A protein surface crowded with carboxylates poses a chemical problem: a binder must displace water from charged groups and offer something in return. The site considered here, on a bacterial RidA family protein, is largely helical and mixes its acidic side chains with arginines, glutamines and a few small nonpolar patches.

Target sequence: MSSSQHPYSLAFEKDGVVYISGATSIDYATHQPVEGDAQAVDAALDEVERRLRSVGLELRHIVKATYFLVDLGLREHANRQFETRFQDPRPARTVVGVAANPYGGKCVIDVIAHR

Starting minibinder, 63 residues: NEEEKELEDEIVYGVRVYLAKAKRERNPEFIDYLKRLRAEYSSSKVLRKYFDRLISLYKEFLQ

A model of the two together, with the target as the first chain:
């Protein structure tokens, strides 16, 4: 049972499958949105990575990623990120445009990882 | 403005390549490199915040 300041788990593992809650492109000390397009996409994945490491996993364990972008022009940054942060075979990916993300973040990423 | 955004993007992507190498080597001197970049690009609020965040993340990684 997860003890949390949230009404949900940041990372939830069952039968070797780890589900990471959507990581928003914010500074987690201030909850302010990260400015800059590449920087926001970068920040969201860095937070995913931090949550994975808290349960002993790394980015290479990701099998599926979903990107929630307030502007689909950000998709080019997600593509460059996939090319530089993941090795083949890269995770399956969904990208979708949304009206807004929590805290005004430009990007939210959630992932499913396998141990 | 478009030229400035493109420059910022290039800097972000370039730093990420060196960060990957620094992580593989667990190189503590990479923090000093990030601080020098922060100073060099101190007129950009966006890049200052970016480098501050990377410095914090890299320190946490080394722990």
């Amino acid at each position: 049972m997860s003890s949390s300041q949230h009404p949900y788990s940041l990372a939830f593992e069952k039968d070797g499958v780890v589900y990471i809650s959507g990581a928003t492109s914010i500074d987690y000390a201030t909850h302010q949105p990260v400015e800059g397009d590449a920087q926001a996409v970068d920040a969201a994945l860095d937070e995913v990575e931090r949550r994975l490491r808290s349960v002993g996993l790394e980015l290479r364990h990701i099998v599926k990623a979903t990107y929630f972008l307030v502007d689909l022009g950000l998709r080019e940054h997600a593509n460059r990120q996939f090319e530089t942060r993941f090795q083949d075979p890269r995770p399956a990916r969904t990208v979708v445009g949304v009206a807004a993300n929590p805290y005004g973040g430009k990007c939210v990423i959630d992932v499913i990882a396998h141990r | 403005n478009e030229e400035e955004k493109e420059l910022e993007d290039e800097i972000v992507y370039g730093v990420r390549v060196y960060l990957a190498k620094a992580k593989r080597e667990r190189n503590p001197e990479f923090i000093d490199y990030l601080k020098r970049l922060r100073a060099e690009y101190s007129s950009s609020k966006v890049l200052r915040k970016y480098f501050d965040r990377l410095i914090s993340l890299y320190k946490e990684f080394l722990q």

The binder meets the target through helices 1 and 3. All structures and outcomes below are computed predictions, so real binding may differ.

## Mutant 1: D9Y

Predicted affinity falls with D9Y. In helix 1, the binder's Asp9 rests against the target's Ala38 and His77, close to the like charge of Glu76. Tyrosine removes that repulsion but may be too bulky here, although no reliable pose emerges to confirm it. The starting design remains the running best.

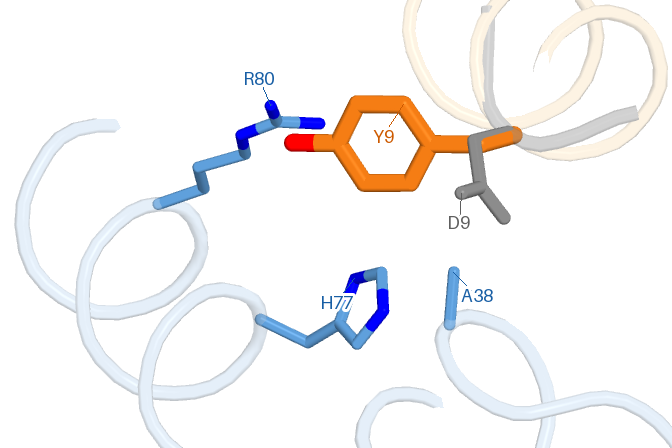
D9Y overlaid on the earlier pose, with the old side chain gray, the new one orange, and target residues Ala38, His77 and Arg80 blue. The close-ups each come from a single predicted structure, whose polar contacts are dashed; the text follows the consensus of the predictions, so the two can differ.

## Mutant 2: K45R

K45R is predicted to strengthen binding. Lys45, in binder helix 3, only grazes the target's Glu35, whereas arginine forms a salt bridge with it, probably helped by its longer reach and broad guanidinium group. Elsewhere, binder Asp9 gains a hydrogen bond to the backbone of target Ala38, and binder Glu60 pairs with target Arg50. The edit is carried forward.

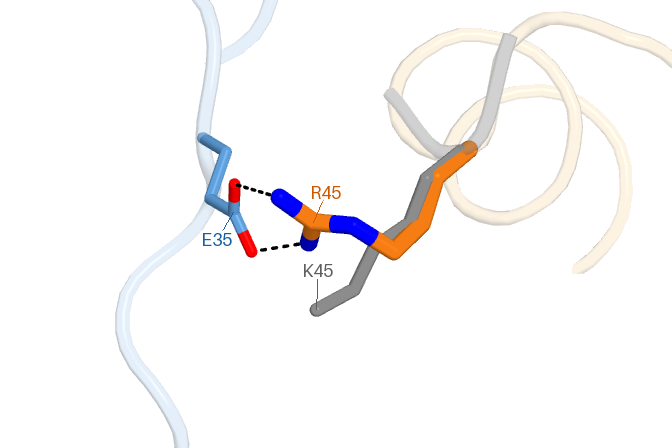
K45R beside the target's Glu35.

## Mutant 3: R16M

Predicted binding is weaker with R16M. Arg16, in helix 1, forms salt bridges with the target's Asp42 and Asp46 while lying against its Arg85. The mutant cannot be placed with confidence, but losing the charge that pairs with both aspartates is a plausible cost.

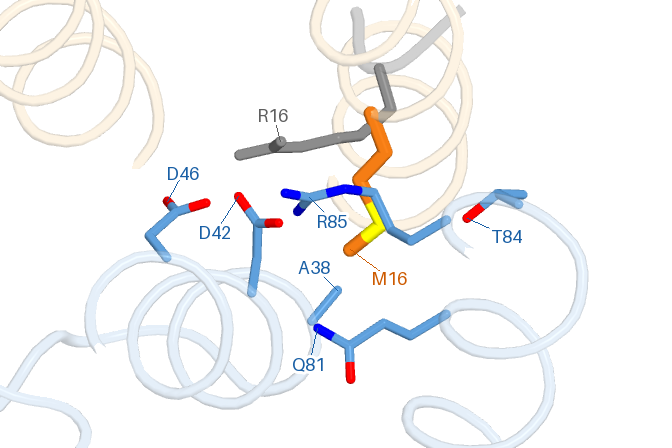
R16M among target residues Asp42, Asp46 and Arg85.

## Mutant 4: L54K

L54K is predicted to be strongly deleterious. Leu54, in helix 3, makes only glancing contact with the target's Asp42 and Asp46. Lysine would seem to suit them, yet the mutant has no dependable pose, and the contacts leave the result unexplained.

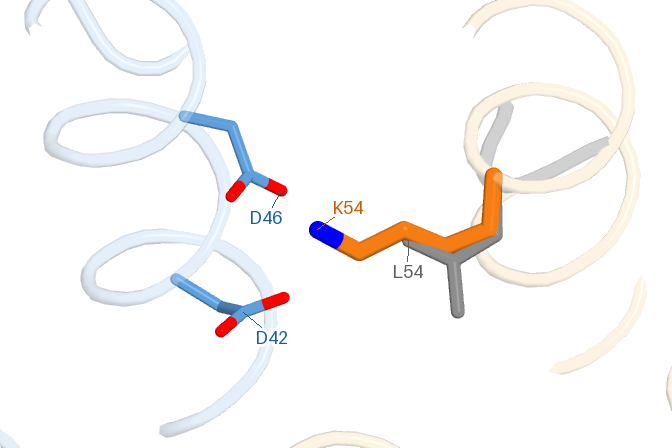
L54K overlaid on the earlier pose, near target Asp42 and Asp46.

## Mutant 5: F61L

F61L is predicted to weaken binding. Near the end of helix 3, Phe61 lies against the target's Arg53, which leucine scarcely reaches. An aromatic face probably suits the flat guanidinium group better. Binder Asp9 also loses its hydrogen bond, and binder Val12 and Val46 lose some packing.

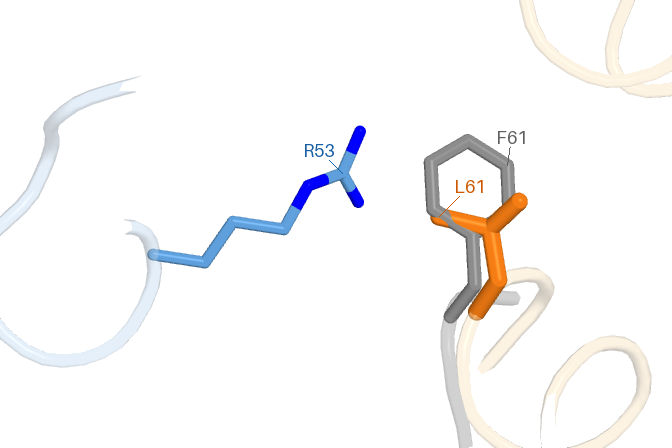
F61L beside the target's Arg53.

## Mutant 6: Y13M/R45K

Predicted affinity falls sharply with Y13M/R45K. Tyr13, in helix 1, contacts the target's Ala38 and Arg80 and hydrogen bonds to its His77. Methionine lacks both ring and hydroxyl, while R45K removes the arginine that reaches target Glu35. No trustworthy pose results, and either edit or both may be responsible.

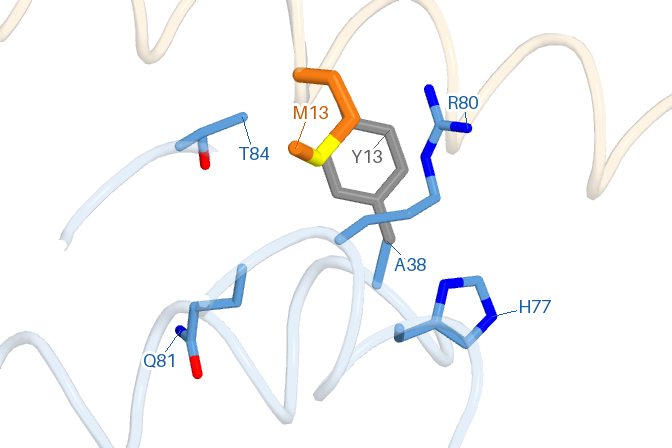
Y13M among target residues Ala38, His77 and Arg80.

## Mutant 7: A20V/L54K

Together, A20V/L54K are predicted to be beneficial. In helix 1, Ala20 has no steady partner, but the larger valine reaches the target's Thr84. Lys54 now forms salt bridges with target Asp42 and Asp46. Binder Glu8 gains a hydrogen bond to target Gln39, and binder Arg16 settles against target Gln81 and Thr84, while the binder's Asp9 and Val12 give up some contacts.

L54K alone is predicted to harm this same background, so Val20 makes the difference, perhaps by steadying a pose that lysine can use. Valine alone is untested. Both edits join K45R in the running best.

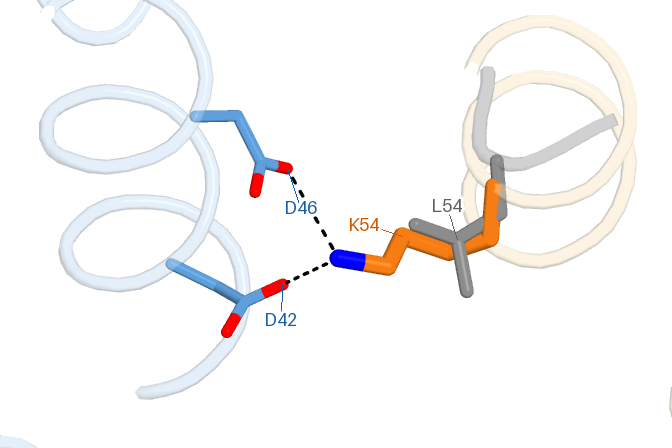
L54K with target Asp42 and Asp46.

## Mutant 8: Y13P

Y13P is predicted to be very harmful. Proline cannot reproduce tyrosine's contacts with target His77 and Arg80, and it lacks the backbone amide hydrogen that helix 1 would use. Either defect could explain why no convincing complex appears.

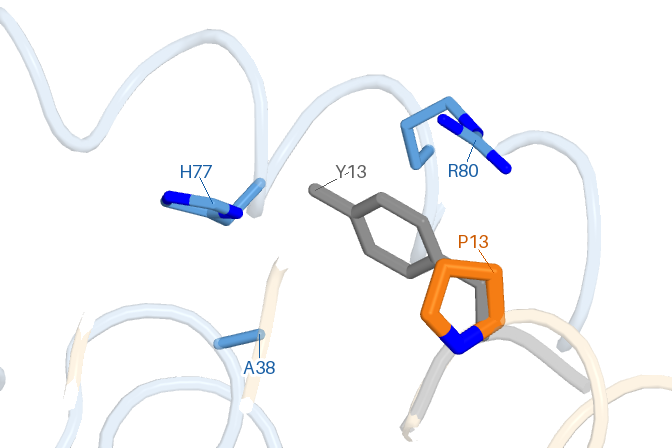
Y13P overlaid on the earlier pose, near target Ala38, His77 and Arg80.

## Mutant 9: L57D

With L57D, predicted binding is much weaker. Leu57, in helix 3, covers the target's Asp46, and aspartate sets a negative charge beside it, probably causing repulsion. Binder Arg16 trades its contacts with target Gln81 and Thr84 for a salt bridge to Asp46, and binder Glu8 loses its hydrogen bond.

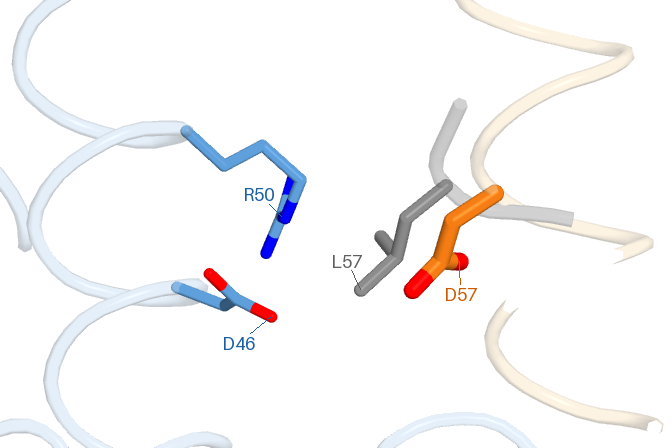
L57D near target Asp46 and Arg50.

## Mutant 10: R45K

R45K is predicted to weaken binding greatly. The salt bridge to target Glu35 disappears, lysine finds no lasting partner, and binder Glu8 again loses its hydrogen bond. In agreement with mutant 2, positive charge alone seems insufficient here.

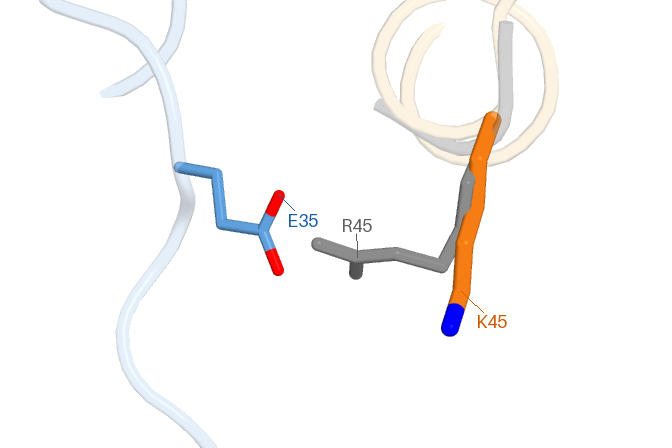
R45K beside the target's Glu35.

## Mutant 11: R45W

Predicted affinity falls steeply with R45W. The pose is uncertain, but tryptophan, though large and flat, has no charge with which to replace arginine's salt bridge to target Glu35. This position appears to need reach and charge together.

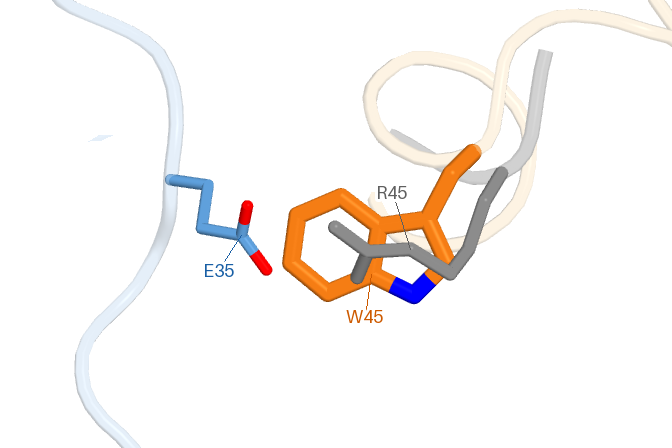
R45W overlaid on the earlier pose, near target Glu35.

## Mutant 12: R16M

Predicted affinity rises sharply when R16M is made in the present running best. Arg16 here pairs with the target's Asp42 and touches its Gln81, Thr84 and Arg85. Methionine instead nestles against Asp42 and Gln81, and binder Val20 gains contact with Arg85.

The same edit has the opposite outcome in mutant 3. A likely reason is that binder Lys54 now serves both target aspartates, making Arg16's charge dispensable, so methionine can fill the space without repelling target Arg85. R16M is carried forward.

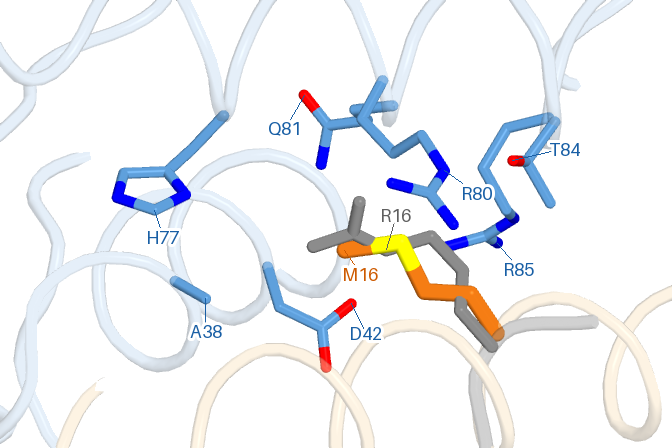
R16M among target residues Asp42, Gln81, Thr84 and Arg85.

## Mutant 13: K5L/R53M

K5L/R53M is predicted to be highly deleterious. In helix 1, Lys5 forms a salt bridge with target Asp37, whereas leucine makes no stable contact. In helix 3, replacing the binder's Arg53 removes a salt bridge to target Asp46 and contact with Ala43, leaving methionine against target Asp27 and Val34. Lost charge pairing is the likely cost, but the two edits cannot be separated.

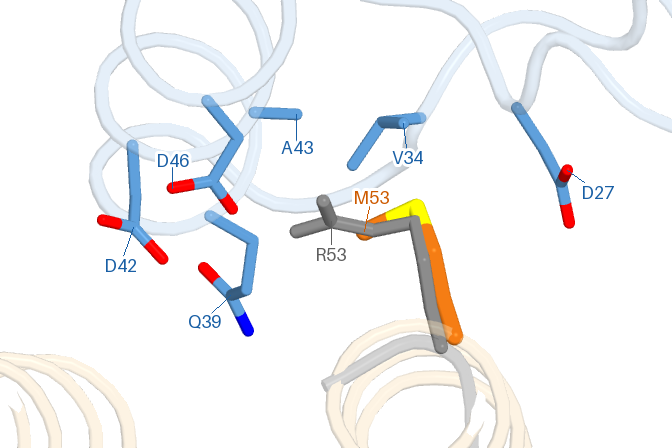
R53M among target residues Asp27, Val34, Ala43 and Asp46.

## Mutant 14: K54R

Predicted binding is far weaker with K54R. Arginine keeps the salt bridges to target Asp42 and Asp46, although binder Glu8 loses its hydrogen bond to target Gln39. These contacts do not readily explain so large an effect.

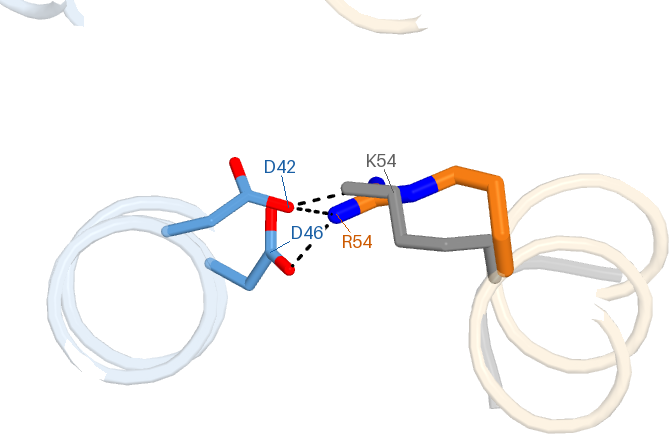
K54R with target Asp42 and Asp46.

## Mutant 15: K5M/K49P

K5M/K49P brings a large fall in predicted affinity. Binder Lys5 and Lys49 pair with target Asp37 and Glu35, respectively, and neither replacement holds a contact. Proline may also distort helix 3. Binder Asp9 regains contact with target Ala38, while binder Glu8 loses its hydrogen bond. Each edit's share is unknown.

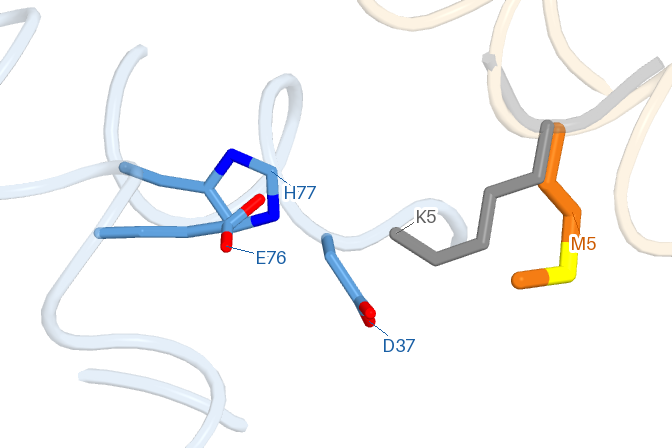
K5M near target Asp37, Glu76 and His77.

## Mutant 16: K49I

K49I is predicted to be harmful. Isoleucine gives up the salt bridge to target Glu35 without adding steady packing, and the hydrogen bond from binder Glu8 is lost too. This single edit suggests that Lys49 contributes even when Arg45 engages the same glutamate.

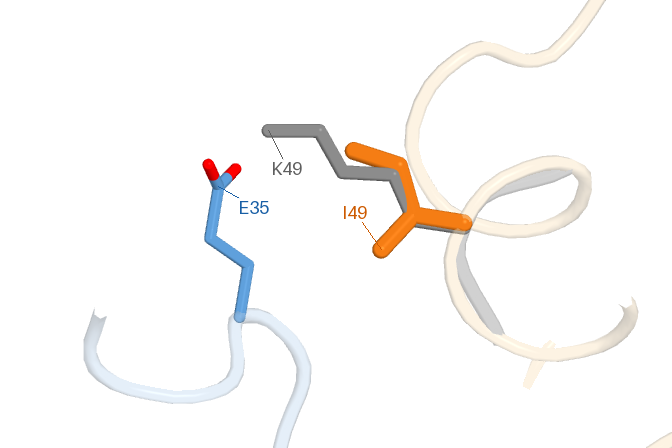
K49I beside the target's Glu35.

## Mutant 17: E10D/M16D

E10D/M16D is predicted to weaken binding severely. In helix 1, shortening Glu10 removes a marginal contact with target Arg80. Asp16 gains a salt bridge with target Arg85, but replaces methionine's packing against Asp42 and Gln81 with a like charge near Asp42. Some packing is gained elsewhere, yet binder Glu8 and Tyr50 lose hydrogen bonds and Val20 leaves target Thr84. Repulsion is a plausible cause, though E10D may contribute.

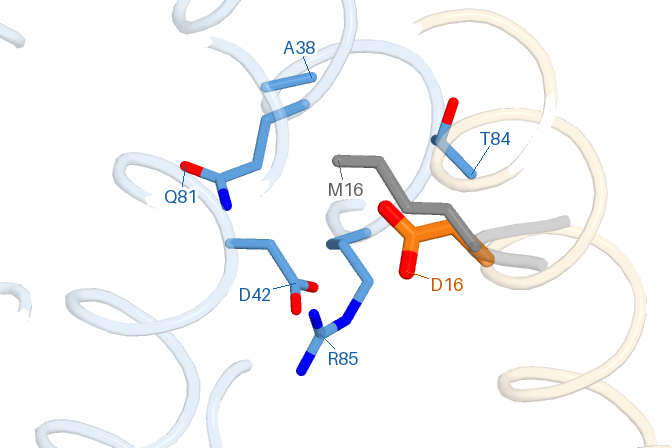
M16D among target residues Asp42, Gln81 and Arg85.

## The final design

The best design overall is mutant 12, which carries R16M/A20V/K45R/L54K. Its interface is modelled with confidence, and its predicted binding is much stronger than that of the starting design.

Final sequence: NEEEKELEDEIVYGVMVYLVKAKRERNPEFIDYLKRLRAEYSSSRVLRKYFDRKISLYKEFLQ

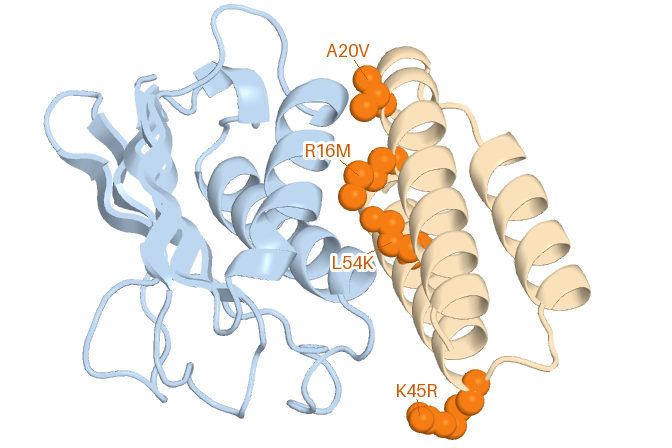
The final complex, with the target pale blue, the binder pale orange and the R16M/A20V/K45R/L54K side chains as orange spheres.

The predictions favor a binder that meets this target's acidic residues with well-placed positive charges. On helix 3, Arg45 and Lys49 pair with target Glu35, Lys54 with Asp42 and Asp46, and Arg53 with Asp46. On helix 1, Lys5 pairs with target Asp37. The evidence for binder Lys5 and Arg53 comes only from double edits. Lysine and arginine are not interchangeable: position 45 prefers arginine, while position 54 prefers lysine, provided Val20 accompanies it.

Around these charges, the predictions favor aromatic side chains at binder positions 13 and 61, against target Arg80 and Arg53, and a nonpolar Leu57 over target Asp46. They also favor Val20 against target Thr84 and Arg85, and methionine at position 16 once Val20 and Lys54 are present. They argue against new negative charges near target Asp42 and Asp46, tyrosine at binder position 9, proline in the contact helices, and removing a salt bridge before another residue can take over its role.